User: The target is a stress-response A/B barrel domain-containing protein from Pseudomonadota, with this sequence: MLKHIVMWKLKEHAEGADKASNAQKLKVMLDACSALVPGILKFEVALAQPGLEATYDVILYAEFASREVLDAYQEHPDHIKIKPFVGAIREARQCMDYEI

The starting design is a 94-residue minibinder: SAERRRNLIRLIRQIEELFSDPATRDVFRRVARAVENRDFNAADNIVQAFRAEAERERRERAGGGGEAEMTVDEAMLDFFFSVIMYQLDFFLPQ

This is the structural model for those sequences.
């Protein structure tokens, strides 16, 4: 089982919208990708919440059955379609993949 | 499956909330209602009709010489409809 964690810090303003609007768009776009391929076991997207410490704005936590499933997810045409928007709105990205 | 249908409806409602344009919101509302009623052919027809009209408008904007470049909103709509069509395929006859 492969764990995939990604955090994005967003620009304060991008693509004609503020950070809060773009964070919601990113969340809905990521949620739309939650079942793109067989073998996605968990797919959780959250926004930074008032009252909880967060140095980044959006987090994805996902579990994939194998490395092949992660690769198929990342190469999926619909996943590729979100990359231009994500790139335009993000200020920073952190990622960690690990197997257990 | 009933869970897959419920998840699709939830997604469509979330997408609707991202847009302020009444015509765009109405398309998603109509698609969600069709899915709620298990009328998956109707849902697919609504999506296909909207995409065909959007493509025609882009072609007209380009003057007929090729594809016009998508605006940010058009690209986002294209992405969401692509995903909805993918999910509907699980419910449509082969």
């Amino acid at each position: 089982m492969l764990k995939h964690i990604v955090m994005w810090k967003l620009k304060e303003h991008a693509e004609g919208a503020d950070k809060a609007s773009n964070a919601q768009k990113l969340k809905v776009m990521l949620d739309a990708c939650s079942a793109l391929v067989p073998g996605i076991l968990k797919f959780e997207v959250a926004l930074a919440q008032p009252g909880l410490e967060a140095t980044y704005d959006v987090i994805l936590y996902a579990e994939f059955a194998s490395r092949e499933v992660l690769d198929a997810y990342q190469e999926h045409p619909d996943h590729i379609k979100i990359k231009p928007f994500v790139g335009a709105i993000r200020e920073a990205r952190q990622c960690m993949d690990y197997e257990i | 499956s009933a869970e897959r249908r419920r998840n699709l409806i939830r997604l469509i409602r979330q997408i609707e909330e991202l847009f302020s344009d009444p015509a765009t919101r109405d398309v998603f509302r109509r698609v969600a209602r069709a899915v709620e009623n298990r009328d998956f052919n109707a849902a697919d027809n609504i999506v296909q009709a909207f995409r065909a009209e959007a493509e025609r408008e882009r072609r007209e904007r380009a003057g007929g010489g090729g594809e016009a470049e998508m605006t940010v909103d058009e690209a986002m709509l294209d992405f969401f409809f692509s995903v909805i069509m993918y999910q509907l395929d699980f419910f449509l006859p082969q």

Where do they meet?

Model: The structures and binding effects described here are plausible, but all are computed rather than measured. The binder lays its first and fourth helices against a mostly helical site. There the target offers a hydrophobic patch, including Val28, Met29, Ala32, Cys33 and Ile82, alongside the polar Gln24, Lys25, Asp78 and Lys81. Each trial is compared with the best design so far, called the parent sequence.

User: What happens to binding when the swap is binder phenylalanine 79 to threonine?

Model: It is predicted to go down sharply. Phe79, on the fourth helix, rests against the target's Met29, Ala32, Cys33, Asp78 and Ile82. With threonine there, the binder cannot be placed reliably on the target. A small, polar side chain probably cannot cover the surface that the ring does. The parent sequence keeps Phe79.

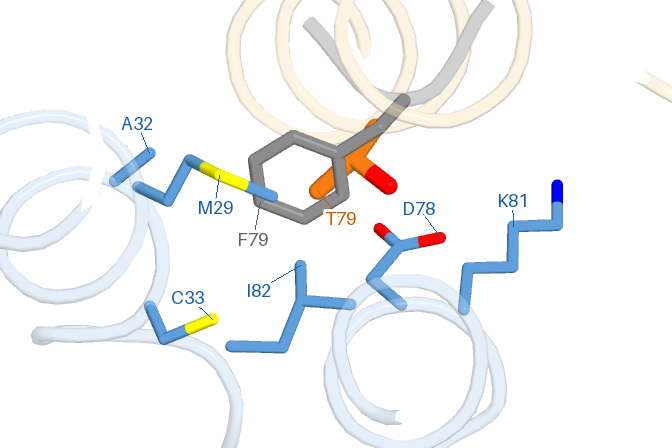
Binder phenylalanine 79 to threonine, with the old side chain gray, the new one orange, and target residues including Met29, Ala32 and Ile82 blue. The close-ups each come from a single predicted structure, whose polar contacts are dashed; some don't hold up in repeat predictions, and the text doesn't count them.

User: Explain how leucine 18 to arginine changes binding.

Model: It severely erodes predicted binding. Leu18, on the binder's first helix, nestles against the target's Gln24, Lys25 and Val28, while the variant has no dependable bound arrangement. Arginine may be too long, and it would bring a positive charge close to that lysine. The swap is dropped.

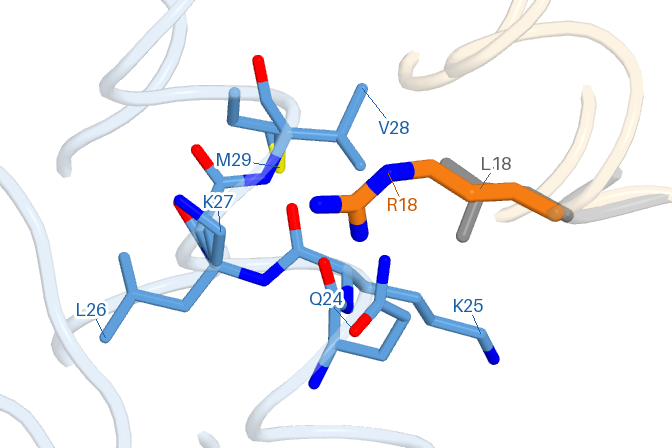
Binder leucine 18 to arginine, with the variant overlaid on the earlier design's pose, beside target Gln24, Lys25 and Val28.

User: What's alanine 75 to glutamine likely to do to binding?

Model: Enhance it, according to the prediction. Neither side chain keeps a consistent hold on the target from this spot on the binder's fourth helix, so the contacts don't explain the gain. Gln75 joins the parent sequence.

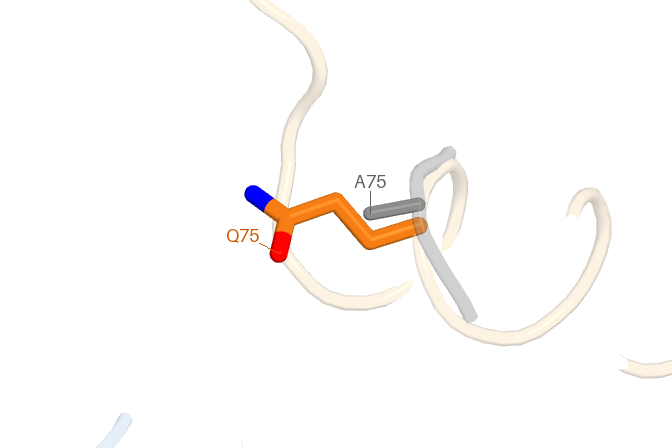
Binder alanine 75 to glutamine, with no target residue near enough to draw.

User: What happens in the tyrosine 86 to arginine variant?

Model: Modelled binding goes up. In the starting design, Tyr86 on the fourth helix lies against target Leu36 and hydrogen-bonds to its backbone, but in the parent sequence it only grazes target His76 and Asp78. Arg86 settles against that histidine and forms a salt bridge with the aspartate, a pairing of opposite charges that probably explains the gain. Elsewhere, binder Phe79 gains contact with target Lys81, while binder Ser82 loses its hydrogen bond to that lysine. Arg86 is carried forward.

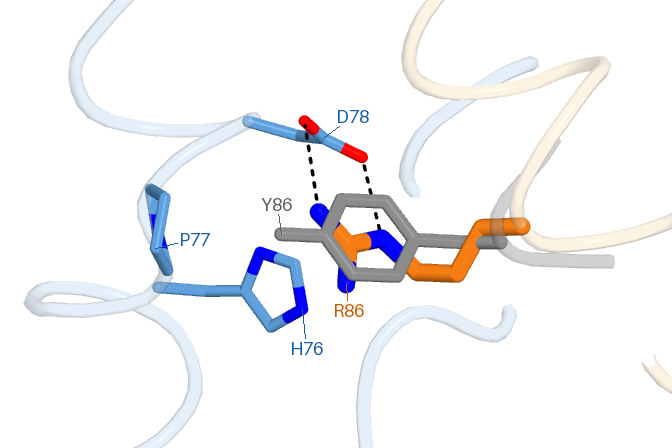
Binder tyrosine 86 to arginine, beside target His76, Pro77 and Asp78.

User: Briefly, how does alanine 62 to glycine change binding?

Model: It leaves predicted binding about as is. This position on the binder's third helix has no lasting contact with the target before or after. Glycine tends to loosen helices, but no clear cost appears here. The parent sequence keeps Ala62.

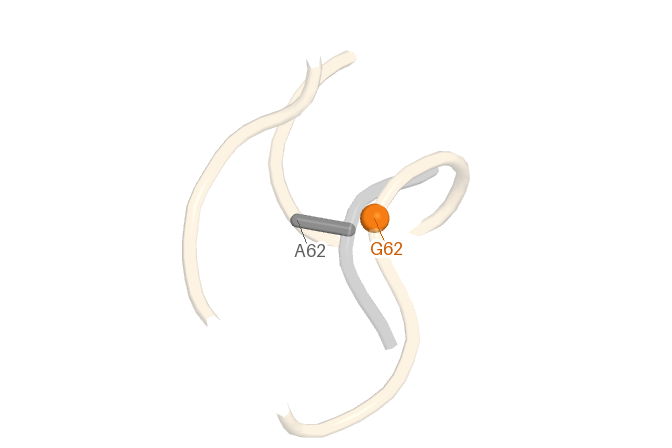
Binder alanine 62 to glycine, with no target residue within drawing range.

User: What's leucine 18 to tyrosine likely to do?

Model: It is expected to diminish binding greatly. Leucine's fit against target Gln24, Lys25 and Val28 gives way to a complex too uncertain to interpret. Tyrosine is uncharged, so charge cannot be the only hazard at this position, and its large, rigid ring may simply not fit. Leu18 stays.

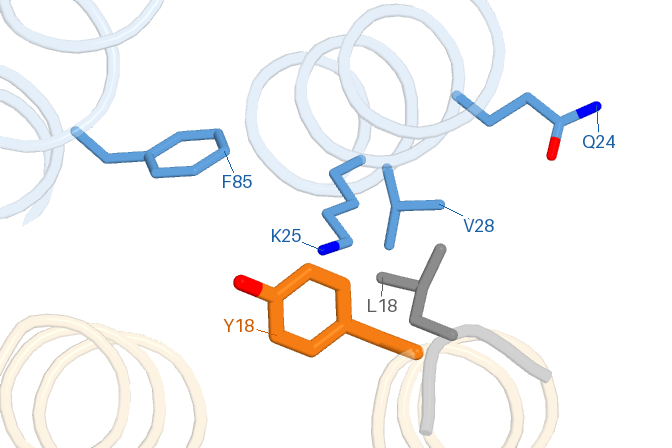
Binder leucine 18 to tyrosine, with target Gln24, Lys25, Val28 and Phe85.

User: What happens to binding with arginine 33 to glutamine?

Model: It is predicted to stay roughly put. This residue is on the binder's second helix and engages the target in neither form, so removing its charge breaks no interface pairing. The swap is not kept.

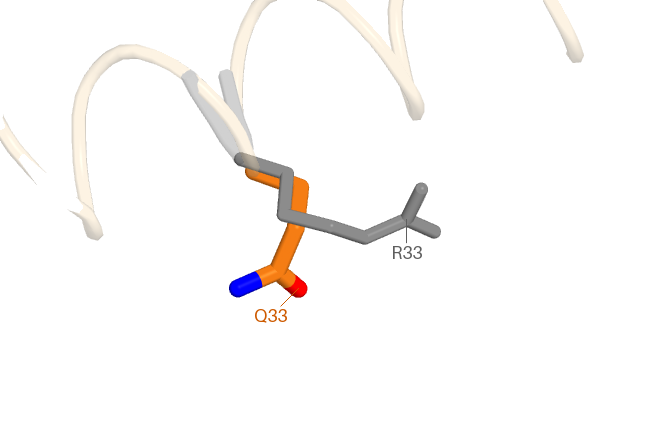
Binder arginine 33 to glutamine, with no target residue close enough to show.

User: Explain how isoleucine 15 to valine changes binding.

Model: It leaves computed binding much the same. Ile15, on the binder's first helix, only brushes target Val28, and the shorter valine does likewise. The extra carbon seems to contribute little. The parent sequence is unchanged.

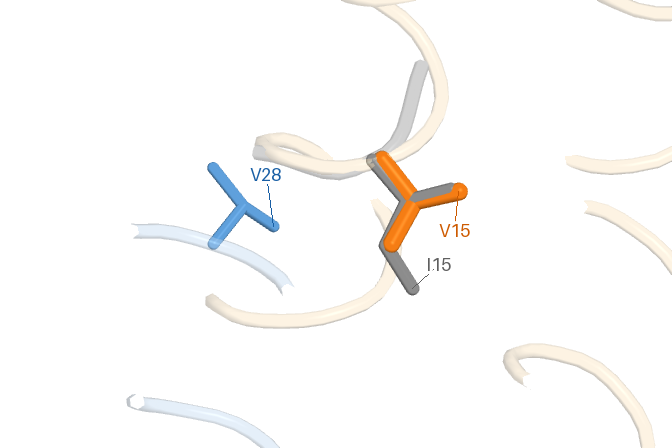
Binder isoleucine 15 to valine, beside target Val28.

User: What are glutamate 17 to proline and alanine 54 to valine likely to do together?

Model: They are predicted to enhance binding. The positions lie on the binder's first and third helices, respectively, and neither makes sustained contact with the target before or after. However, the binder's Asp78 and Ser82 now press against target Lys81. Proline often bends or breaks a helix, so an indirect shift in fit is possible, but neither swap can be credited alone. Both enter the parent sequence.

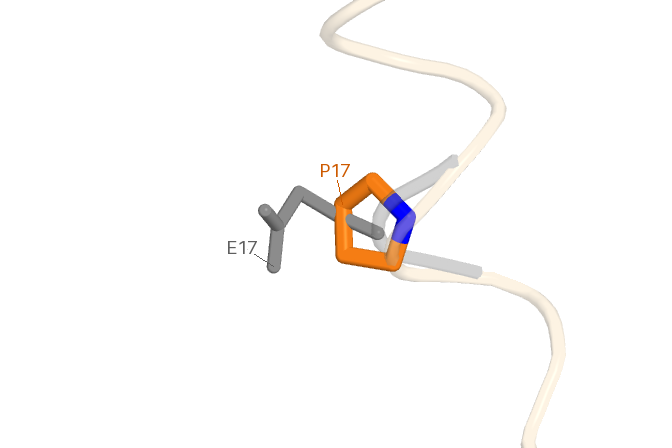
Binder glutamate 17 to proline, with no target residue near enough to appear.

User: What happens in the methionine 85 to phenylalanine variant?

Model: Predicted binding stays about level. Although this position is on the binder's fourth helix, neither side chain holds on to the target. Binder Val83 loses its contact with target Asp78, at no evident cost. Met85 remains.

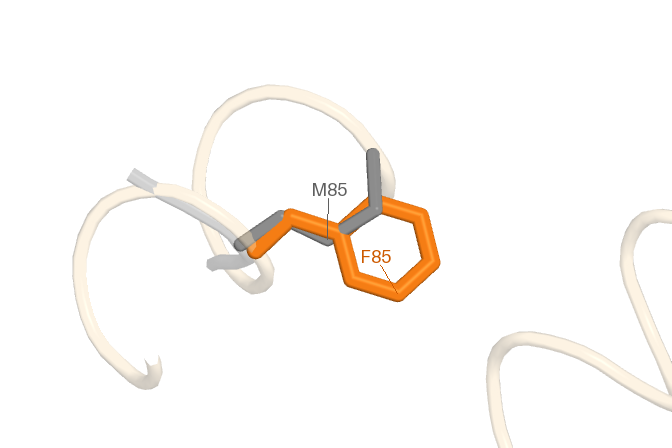
Binder methionine 85 to phenylalanine, with no target residue close enough to draw.

User: How does glutamine 75 to valine change binding?

Model: It leaves modelled binding essentially as is. In the current parent sequence, Gln75 skims target Pro84 and Phe85. Valine sits more firmly on that proline, but binder Leu11 loses touch with target Ala32, and binder Val83 with target Asp78. The gain and losses may cancel. Gln75 stays.

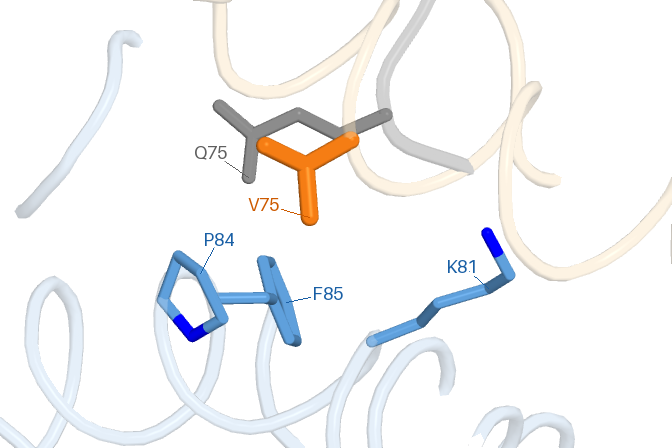
Binder glutamine 75 to valine, near target Lys81, Pro84 and Phe85.

User: What's leucine 18 to isoleucine, combined with phenylalanine 79 to alanine, likely to do?

Model: Diminish binding steeply, by prediction. In the parent sequence, Leu18 meets target Gln24, Lys25 and Val28, while Phe79 spans target Met29, Ala32, Cys33, Asp78, Lys81 and Ile82. The variant has no trustworthy placement. Alanine removes the ring and isoleucine branches closer to the backbone than leucine, so either could spoil the fit. This trial cannot separate them, and neither is kept.

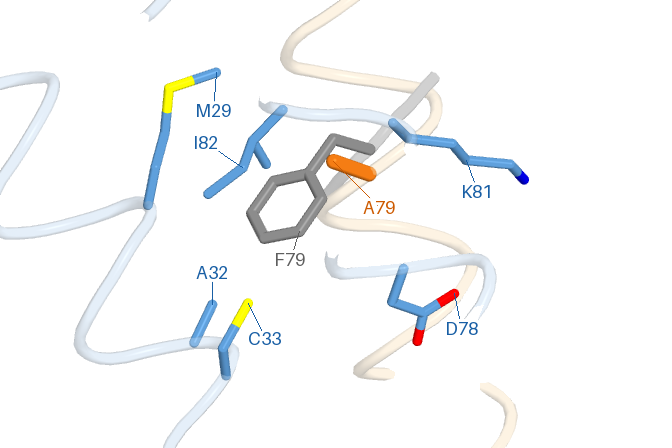
Binder phenylalanine 79 to alanine, among target residues including Met29, Cys33 and Ile82.

User: What happens to binding with phenylalanine 79 to methionine?

Model: It goes down in the prediction. Methionine still reaches target Met29, Ala32, Lys81 and Ile82, but gives up the ring's contacts with target Cys33 and Asp78. A long hydrophobic side chain seems to do part of the job, while the broad ring covers the patch more fully. Phe79 stays.

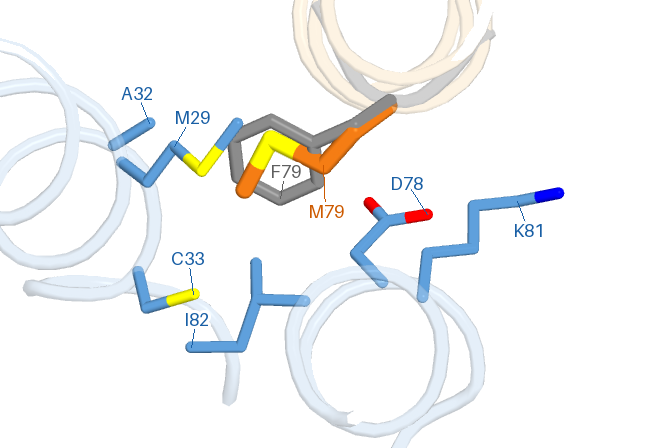
Binder phenylalanine 79 to methionine, with target Met29, Ala32, Cys33, Asp78, Lys81 and Ile82.

User: Explain briefly how leucine 18 to threonine changes binding.

Model: It is expected to erode binding. Threonine keeps contact with target Lys25 and Val28 but no longer reaches Gln24. Being shorter and more polar, it probably buries less hydrophobic surface than leucine. The swap is set aside.

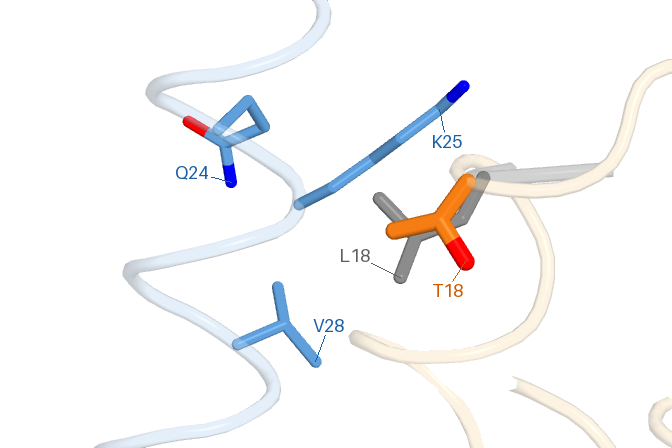
Binder leucine 18 to threonine, beside target Gln24, Lys25 and Val28.

User: What are valine 72 to histidine and phenylalanine 79 to lysine likely to do as a pair?

Model: Greatly diminish predicted binding. Val72, on the binder's fourth helix, leans on target Glu15 and Phe85, and binder Phe79 covers the hydrophobic patch. With both replaced, no convincing bound structure emerges. Burying lysine's charge could be costly, and histidine is bulkier and more polar than valine, but their shares of the loss are unknown. The parent sequence stands.

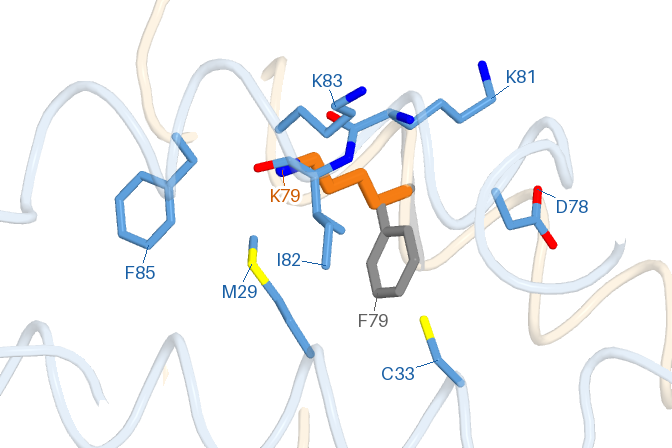
Binder phenylalanine 79 to lysine, with the variant overlaid on the earlier design's pose, near target Met29, Asp78, Lys81 and Ile82.

User: What happens when methionine 85 to phenylalanine comes with arginine 86 to tyrosine?

Model: Computed binding goes far down. Binder position 85 still makes no regular contact, and Tyr86 keeps neither arginine's contact with target His76 nor its salt bridge to target Asp78. Binder Ser82 also stops pressing on target Lys81. Since the swap at 85 alone makes little difference to this same parent sequence, losing arginine is the likelier cause, though the swaps may interact. Both are dropped.

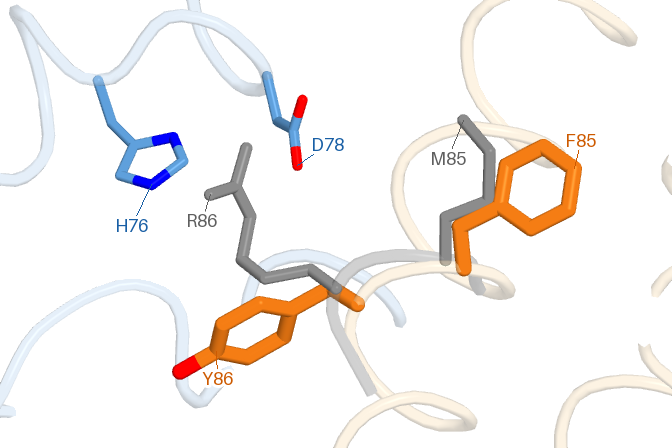
Binder arginine 86 to tyrosine and methionine 85 to phenylalanine, with target His76 and Asp78.

User: How does leucine 18 to alanine change binding?

Model: It erodes modelled binding heavily. Where leucine fits against target Gln24, Lys25 and Val28, alanine manages only a glancing touch on the lysine. Together with threonine's milder loss, this suggests the position needs enough bulk to reach across the interface. Leu18 is retained.

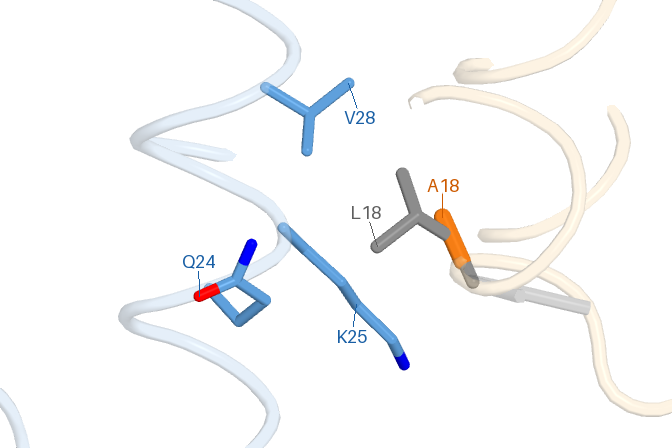
Binder leucine 18 to alanine, beside target Gln24, Lys25 and Val28.

User: What's methionine 76 to phenylalanine likely to do to binding?

Model: The prediction is that it diminishes it. Met76, on the binder's fourth helix, lies against target Lys25 and Met29. Phenylalanine keeps those neighbours and adds target Phe85, so the contacts alone don't explain the loss. Flexible methionine may fit the space more comfortably than a rigid ring. Met76 stays.

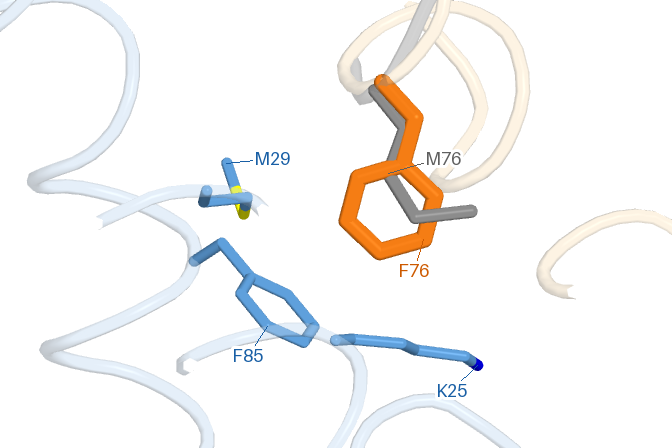
Binder methionine 76 to phenylalanine, with target Lys25, Met29 and Phe85.

User: Which design comes out best overall?

Model: The one carrying glutamate 17 to proline, alanine 54 to valine, alanine 75 to glutamine and tyrosine 86 to arginine. It is predicted to bind far better than the starting design, and its interface is modelled with confidence.

Its sequence is: SAERRRNLIRLIRQIEPLFSDPATRDVFRRVARAVENRDFNAADNIVQAFRAEVERERRERAGGGGEAEMTVDEQMLDFFFSVIMRQLDFFLPQ

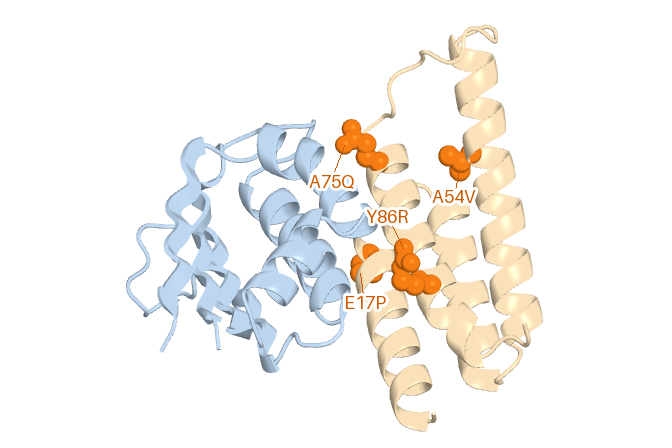
The whole final complex, with the target pale blue, the binder pale orange, and side chains that differ from the start as orange spheres.

User: What does this target want from a binder?

Model: The predictions favor a broad aromatic ring at binder position 79, where phenylalanine covers the target patch around Met29, Ala32, Cys33 and Ile82. At binder position 18 they favor a medium-sized hydrophobic side chain, leucine, against target Gln24, Lys25 and Val28. They also prefer flexible methionine to phenylalanine at 76, and positively charged arginine to tyrosine at 86, opposite target Asp78.

Around these, binder Leu11, Gln14, Val72, Phe80 and Val83 add packing, binder Asp78 forms a salt bridge with target Lys81, and binder Ser82 hydrogen-bonds to target Asp78, though no trial isolates their worth. Binder Gln75 and the pairing of Pro17 with Val54 are favored too, for unclear reasons.

The predictions argue against trading the binder's Phe79 for something smaller or polar, making Leu18 shorter, bulkier or charged, or giving up the salt bridge from Arg86.